The target is a transport-associated OB type 2 domain-containing protein from a marine sediment metagenome, possibly one domain of it: MIKGKVAGFKGGCALVDSPIGIIACERKVGTPEGRKVTVCIRPESFEVLEGEEGRNLNTFKGKVESLLFVGESYEGEVSVGEARLIVRFNPAAILKESDEVKLYINPKRCHILLR

The starting binder is an antibody Fv: VH: QVQLVQSGAEVKKPGSSVKVSCKASGGTSDIYIISWVRQAPGQGLEWMGWILFGEGFTNYAQKFQGRVIITADESSNTAYMELNSLKSEDTAVYYCAKRYLPGFFTPDDSEELNKFIWGQGTMVTVSS VL: DIVLTQTPLSLPVSLGDQASISCRSSQSSLFSDGNSYFHWYLQKPGQSPKLLIYKVSNRASGVPDRFSGSGSGTDFTLKISRVEAEDLGVYFCSQPEGYLTLTFGAGTKLELK

Computed backbone of the complex, before any changes:
């Protein structure tokens, strides 16, 4: 989903340098520094942040480009810079196209695939 | 407004170690990087490694892997760079530099988010 | 890895001259947000480097308007319209690779003839 490069480590986490920013990911054994990777994040793994919560790793500001009702939820395309993310929104969320949104991704839900 | 103050000059023998400190004044809650860069006499800038202050992620240039250890003490807002197994070619001025890390994808027109703030440098001389 | 090639490595000048320094990158500095994060630093004798120009053409606070930056893609230029004594020193270009890694050019020494 998101292309990047492994740029650093801390214990069980790897830091990926990507076009949307730095992404902390749960580290798989043997992931080498400097390796080009893809970070895979399921649409439901994104969490919408509300208010003025502090900036932390894995937090991204984006714009809702489209929304589609998919039964029990909304699925949207969110732009973060030039990247396009597929996000599943809670049905209770009140969002519309062109809304700004803050997204968080738990490092345990960020999966590294080698390129 | 933000200043980085480094420890004083050191003279070392080959095979020994040096530990340089870098204290930041002017606190912030933002995520930032402390990078270590050295400059041998008459030479350009050579990146050694960085630490993501507050989070503890590190990365080291391949040339220094195994010889350099970068650490941080958050309570004193101080970063440290330790270089082991010193050789005469390690004679250089060692700089720390701070950069804020834009963790969010908004347009950034601020000079502060695009620049490194440099310490004054620490001369390390390795001679036998 | 990114390689920055500065030319010239030494630039002798007289005070009042125009000066031009080039830096060529092995990779584009253009990010997906449309910005080029290409910077210039000045290191005066006995001092640490100081930011001079950021994002190709923006002067840092306190930098005189005789300094200008230009360029795109992989080719960038720093110009000084009238060199003053305080401008002497070593100029470095720099470019990040992603958000975390920074690469520097070898430097251009601006010095009196």
């Amino acid at each position: 989903m998101i292309k990047g490069k492994v740029a650093g480590f801390k214990g069980g986490c790897a830091l990926v340098d990507s076009p949307i920013g730095i992404i902390a990911c749960e580290r798989k054994v043997g992931t080498p520094e400097g390796r080009k990777v893809t970070v895979c994040i399921r649409p439901e793994s994104f969490e919408v942040l509300e208010g003025e919560e502090g900036r932390n790793l894995n937090t991204f500001k984006g714009k809702v480009e489209s929304l589609l009702f998919v039964g029990e939820s909304y699925e949207g395309e969110v732009s973060v810079g030039e990247a396009r993310l597929i996000v599943r929104f809670n049905p209770a969320a009140i969002l519309k196209e062109s809304d700004e949104v803050k997204l968080y991704i738990n490092p345990k839900r960020c999966h590294i695939l080698l390129r | 407004q933000v200043q980085l103050v480094q420890s004083g000059a050191e003279v070392k023998k080959p095979g020994s170690s040096v530990k340089v400190s870098c204290k930041a004044s002017g606190g912030t809650s933002d995520i930032y990087i402390i990078s270590w860069v050295r400059q041998a006499p008459g030479q350009g800038l050579e990146w050694m490694g960085w630490i993501l202050f507050g989070e503890g992620f590190t990365n080291y240039a391949q040339k220094f892997q195994g010889r350099v250890i970068i650490t941080a003490d958050e309570s004193s807002n101080t970063a440290y760079m330790e270089l082991n197994s010193l050789k005469s070619e390690d004679t250089a001025v060692y700089y720390c530099a701070k950069r804020y890390l834009p963790g969010f994808f908004t347009p950034d027109d601020s000079e502060e988010l695009n620049k490194f703030i440099w310490g004054q440098g620490t001369m390390v001389t390795v001679s036998s | 890895d990114i390689v920055l090639t500065q030319t010239p490595l030494s630039l002798p000048v007289s005070l009042g001259d125009q000066a031009s320094i080039s830096c060529r990158s092995s990779q584009s500095s253009l990010f997906s947000d449309g910005n080029s994060y290409f910077h210039w630093y000045l290191q005066k004798p006995g001092q640490s480097p100081k930011l001079l120009i950021y994002k190709v053409s923006n002067r840092a606070s306190g930098v005189p308007d005789r300094f200008s930056g230009s360029g795109s893609g992989t080719d960038f230029t720093l110009k000084i319209s009238r060199v003053e004594a305080e401008d002497l020193g070593v100029y470095f270009c720099s470019q990040p690779e992603g958000y975390l890694t920074l690469t520097f050019g070898a430097g251009t020494k601006l010095e009196l003839k």

Binder residues are marked HC (heavy chain) or LC (light chain), unmarked residues are the target's, and numbering is sequential along each chain. Structures and binding effects are all computed, judged from predicted interfaces rather than measured.

The site spans several strands and their loops. In CDR-H2, HC F57 lies against F9, K10, C13, A14, L15 and L57, while CDR-H3 reaches I22, T59 and F60. CDR-L3 makes backbone hydrogen bonds to D17 and a salt bridge from LC E97 to K5. Each candidate is built on the template, the best design so far, and compared with it.

## Candidate 1: CDR-H1 and H2

With HC I31T and HC G56D, predicted binding is much weaker. In the template, HC I31 rests against N56 and L57, and HC G56 grazes F9 and K10. Threonine offers less nonpolar surface and aspartate restricts the backbone, but the model cannot place this candidate reliably, so either cause is conjecture.

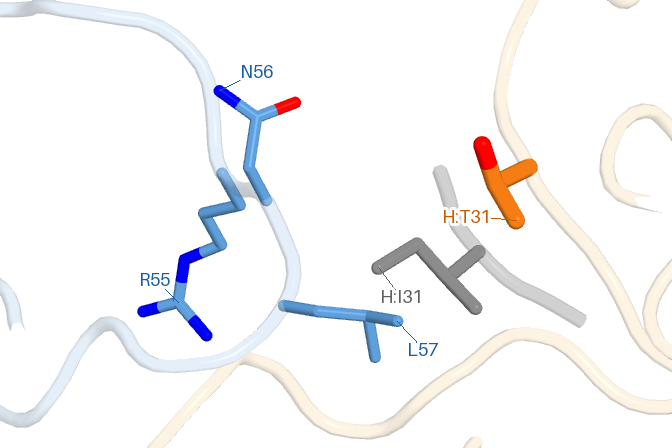
HC I31T, laid onto the template's pose near R55, N56 and L57, with the old side chain gray, the new one orange and target residues blue. Each close-up shows one of several predicted models, with close polar atoms joined by dashes; only those that persist from model to model count as bonds in the text.

## Candidate 2: CDR-H2 and H3

HC L52V, HC F57L, HC T58K and HC F104P together come out far behind in the prediction. No dependable pose emerges. Smaller side chains replace those covering L57, the F9–L15 patch and F60, which may leave too little buried surface. The HC T58 bond to F9 uses backbone, so lysine need not break it.

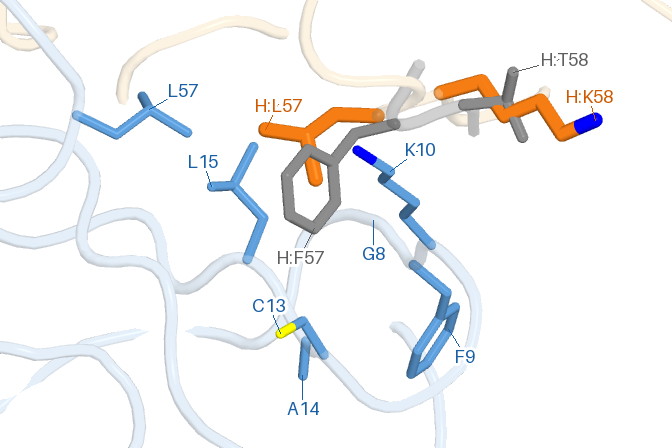
HC F57L and HC T58K, laid onto the template's pose beside F9, K10, L15 and L57.

## Candidate 3: Three heavy-chain loops

The combination of HC I31W, HC E55Q, HC F57W and HC F105V is predicted to bind far worse. It enlarges two side chains bordering L57, neutralizes one beside K10 and trims one touching F60. With the placement uncertain, none can be singled out.

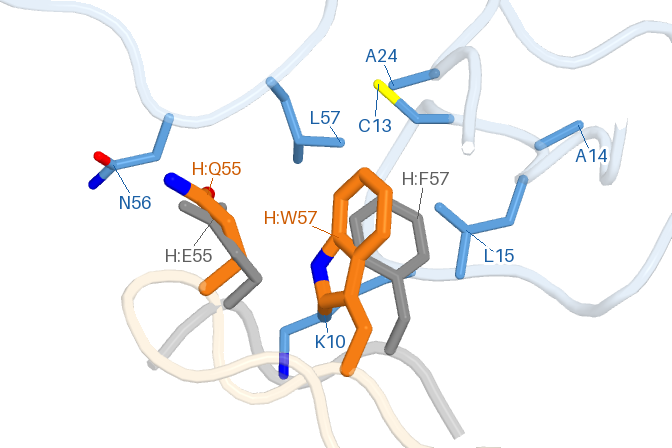
HC F57W and HC E55Q near K10, L15 and L57.

## Candidate 4: CDR-H2, H3 and L3

Introducing HC N59R, HC G103D, LC Y99H and LC L100F is predicted to weaken binding sharply. In the template, HC N59 hydrogen-bonds to A7 and E33, LC Y99 touches G21, LC L100 fits against L15, D17 and I22, and HC G103 has no steady partner. Arginine or phenylalanine might crowd these contacts, though no trustworthy pose confirms it.

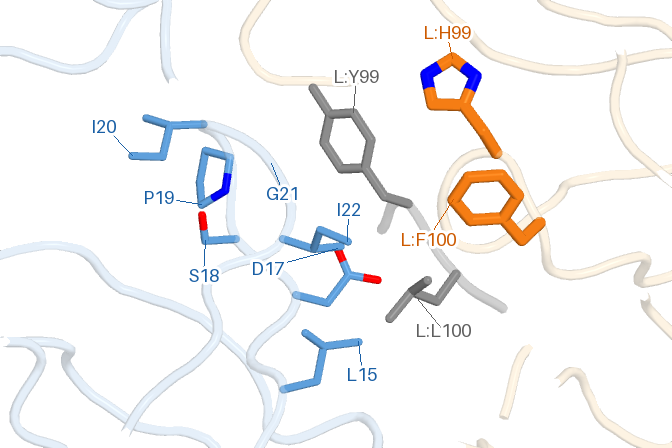
LC Y99H and LC L100F, laid onto the template's pose by L15, D17, G21 and I22.

## Candidate 5: Aromatics in CDR-H1 and H2

HC I31F with HC F57Y is predicted to bind much more weakly. One puts a ring where isoleucine meets N56 and L57; the other adds a hydroxyl at the largely nonpolar patch around L15. Either could fit poorly, but the binding mode is unresolved.

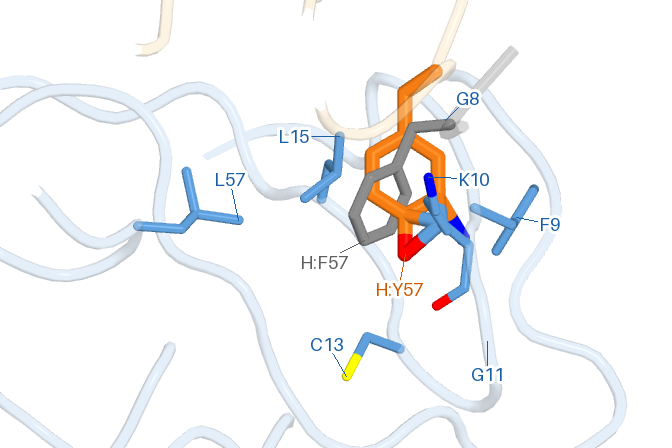
HC F57Y beside F9, K10, C13, L15 and L57.

## Candidate 6: HC 57 and 103

For HC F57W and HC G103Q, predicted binding is much stronger. The pose shifts, and tryptophan lies against G8, F9, K10 and L15, giving up C13, A14 and L57. Where glycine had no lasting contact, HC Q103 touches G21 and F60, hydrogen-bonds to the backbones of I22 and L57, and pairs its own backbone with that of K61. HC P102 also gains I20 and G21, and HC S110 bonds to E82.

Glutamine's amide can both donate and accept hydrogen bonds, which suits exposed backbone. It is the likelier contributor, although the two substitutions are not separated. This becomes the template.

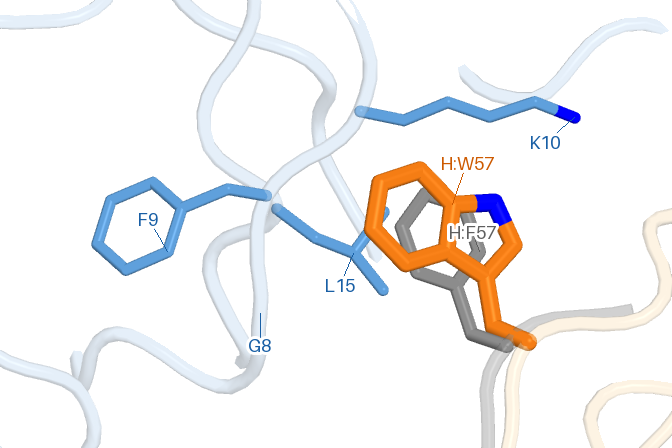
HC F57W against G8, F9, K10 and L15, with the old binder laid onto the new pose.

## Candidate 7: CDR-H3 and L3

HC F105L plus LC L102I comes out ahead in the prediction. HC 105 only brushes K61 before and after, and LC 102 has no steady target contact, so their own contacts do not explain the gain. The effect may be indirect: HC P107 now meets G62 and HC L113 meets E82, while HC E55 leaves L57. Both substitutions are kept.

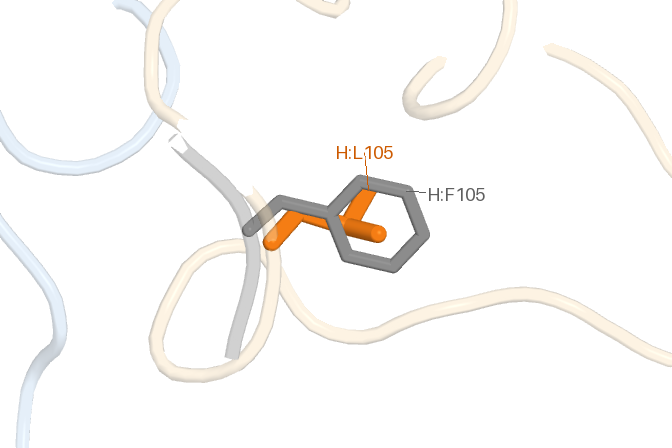
HC F105L, with no target residue close enough to be drawn.

## Candidate 8: CDR-H3, L1 and L3

With HC L105V, HC D108G, LC D33K and LC Y99H, the Fv is predicted to bind more tightly. HC 108 trades a salt bridge with K63 for a backbone-to-backbone hydrogen bond with G81, perhaps allowed by glycine's flexibility. LC H99 keeps the backbone bond to D17, adds another hydrogen bond to it, and bonds to the backbone of S18 instead of P19. A compact polar ring plausibly suits this acidic spot.

LC K33 loses aspartate's contact with P19, and HC V105 stays marginal. Elsewhere LC Y37 gains a bond to E82, while LC L100 loses its bond to D17. All four substitutions carry forward, their credit shared.

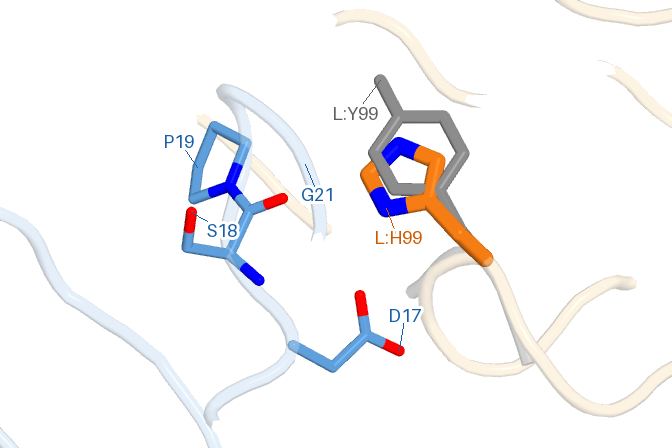
LC Y99H beside D17, S18, P19 and G21.

## Candidate 9: Around the interface rim

HC I31V, HC G56H, HC N114D and LC F31M are together predicted to bind worse. The shorter valine keeps N56 but loses L57. Methionine abandons the D17–P19 stretch that the LC F31 ring covered, and only skims E82. HC H56 gains little at K10, and HC D114 loses a faint contact with E82. The lost nonpolar cover seems the likeliest cost.

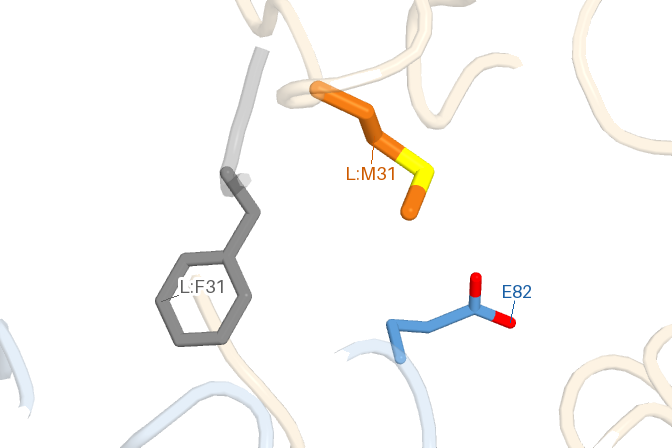
LC F31M near E82, with the old binder laid onto the new pose.

## Candidate 10: HC 107 and LC 98

Predicted binding is far weaker with HC P107T and LC G98R. Proline lies across K61, G62, K63 and S79, whereas threonine retains only K63, and the neighboring HC G108 loses its bond to G81. LC R98 gains contact with D17 and P19, evidently without compensating. Proline's rigid ring may hold this part of CDR-H3 against the target.

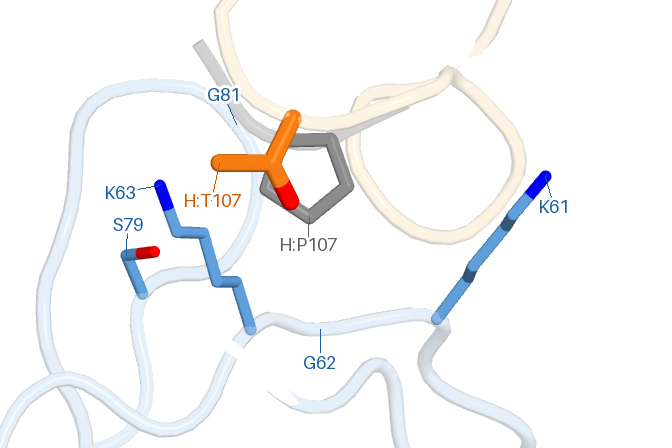
HC P107T alongside K61, G62, K63, S79 and G81.

## Candidate 11: CDR-H3 and L1

The set HC L101P, HC T106P, HC L113E and LC Y37Q comes out behind in the prediction. HC P101 still touches I22, but HC E113 leaves G81 and E82, plausibly through charge repulsion, and LC Q37 loses tyrosine's hydrogen bond to E82. HC 106 drops its slight contact with K61. The HC Q103 backbone bond to K61 also goes, perhaps because the prolines reshape the loop.

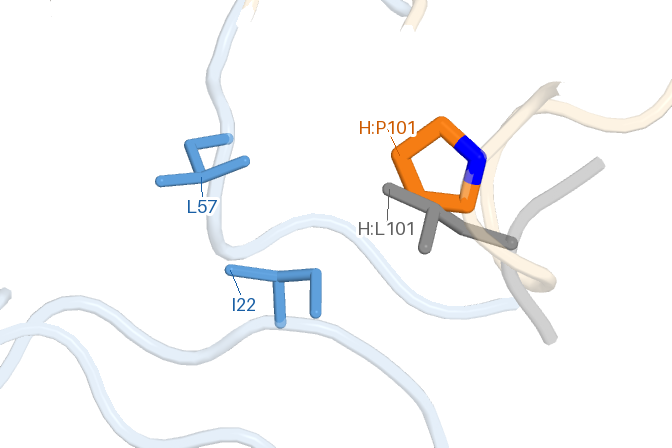
HC L101P near I22 and L57.

## Candidate 12: HC 52 and LC 99

Pairing HC L52N with LC H99Y is predicted to weaken binding greatly. Polar asparagine loses leucine's contact with L57, and HC I31 and HC Q103 lose their holds on it too. Tyrosine keeps the backbone bond to D17 but lacks histidine's additional bonds to D17 and S18. Since tyrosine served in earlier templates, the disruption around L57 may matter more.

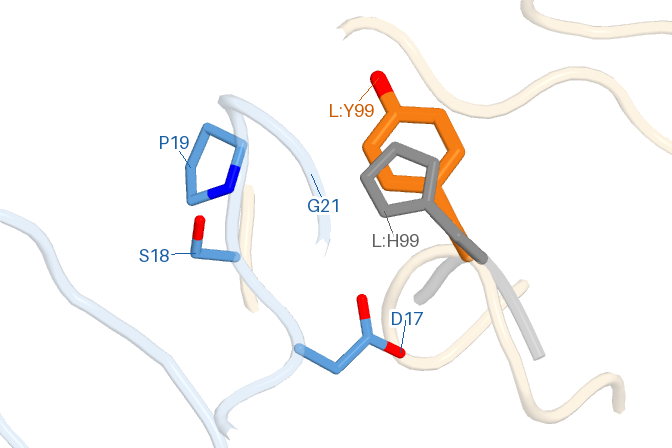
LC H99Y beside D17, S18, P19 and G21.

## Candidate 13: HC 57 and 107

HC W57E with HC P107Y is predicted to bind far more weakly. A charge replaces the ring touching L15, and a bulky aromatic replaces the proline lying along K61–K63. Both look like poor matches, but the model settles on no credible complex.

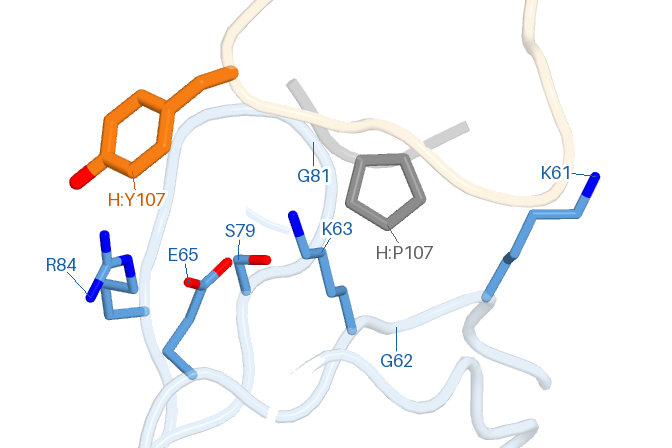
HC P107Y, laid onto the template's pose near K61, G62, K63 and S79.

## Candidate 14: HC 57 and 103

HC W57F and HC Q103F fall far behind in the prediction. The pose shifts, and HC F57 regains its broad patch from F9 to L15, along with L57. HC F103, however, merely leans on R55 and L57, with all of glutamine's hydrogen bonds gone, and HC P102 leaves I20 and G21. Because the loss comes despite broader contact at HC 57, it points to glutamine as the more important residue.

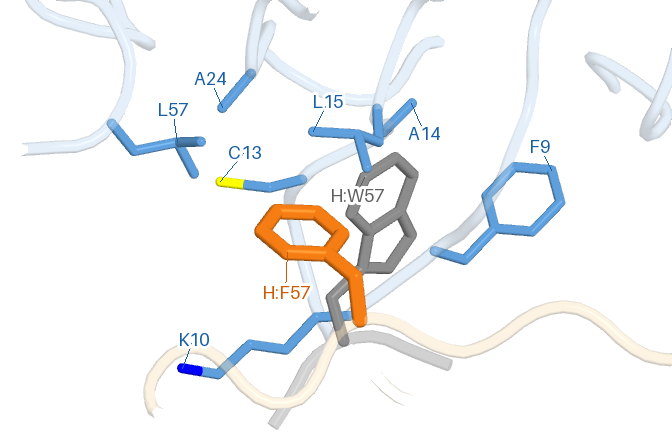
HC W57F against F9, K10, L15 and L57, with the old binder laid onto the new pose.

## Candidate 15: HC 107 and LC 100

With HC P107Q and LC L100Y, the Fv is predicted to bind much worse. Glutamine hydrogen-bonds to S79 but gives up proline's fit along K61–K63, and the HC G108 bond to G81 again disappears. Tyrosine keeps D17 but exchanges I22 for A7. Every replacement of HC P107 accompanies a large predicted loss, though always alongside another substitution.

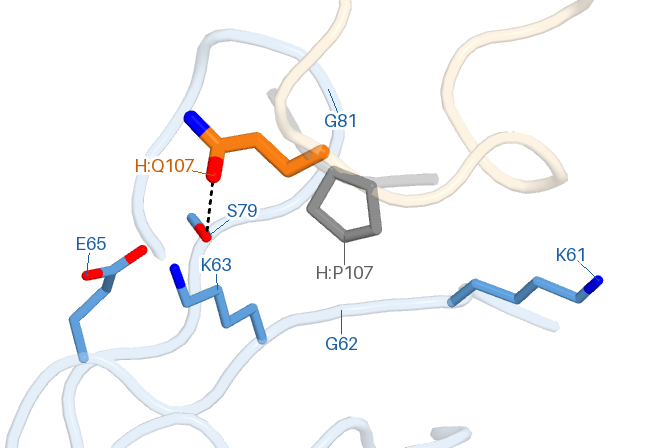
HC P107Q near K61, G62, K63, S79 and G81.

## What the target wants

The best design is candidate 8, which has a confidently modelled interface and is predicted to bind far better than the start. It carries HC F57W, HC G103Q, HC F105V, HC D108G, LC D33K, LC Y99H and LC L102I: VH: QVQLVQSGAEVKKPGSSVKVSCKASGGTSDIYIISWVRQAPGQGLEWMGWILFGEGWTNYAQKFQGRVIITADESSNTAYMELNSLKSEDTAVYYCAKRYLPQFVTPGDSEELNKFIWGQGTMVTVSS VL: DIVLTQTPLSLPVSLGDQASISCRSSQSSLFSKGNSYFHWYLQKPGQSPKLLIYKVSNRASGVPDRFSGSGSGTDFTLKISRVEAEDLGVYFCSQPEGHLTITFGAGTKLELK

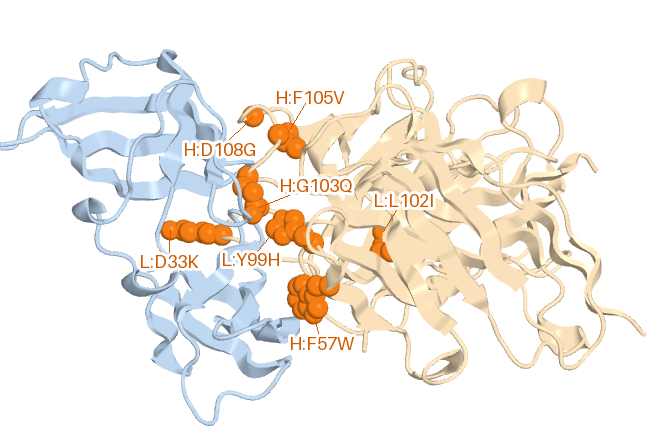
The final complex, with the target pale blue, the binder pale orange and side chains that differ from the start as orange spheres.

The predictions favor a CDR-H3 that engages the target's backbone: glutamine at HC 103 to reach I22, L57 and K61, proline at HC 107 against K61–K63, and glycine at HC 108 beside G81. Around it they favor aliphatic side chains at HC 31 and HC 52 for L57 and at LC 100 for I22, with tryptophan at HC 57 over L15. The D17–P19 stretch appears to suit phenylalanine at LC 31 and histidine at LC 99.

At the edges, the modelled interface pairs HC E55 with K10 and LC E97 with K5, and surrounds E82 with HC S110, HC L113, LC Y37 and LC K55. The predictions argue against replacing HC P107, stripping nonpolar cover from L57, putting aromatics at HC 103 or LC 100, and placing an acid near E82. Since substitutions always come in groups, each single-position preference remains an inference.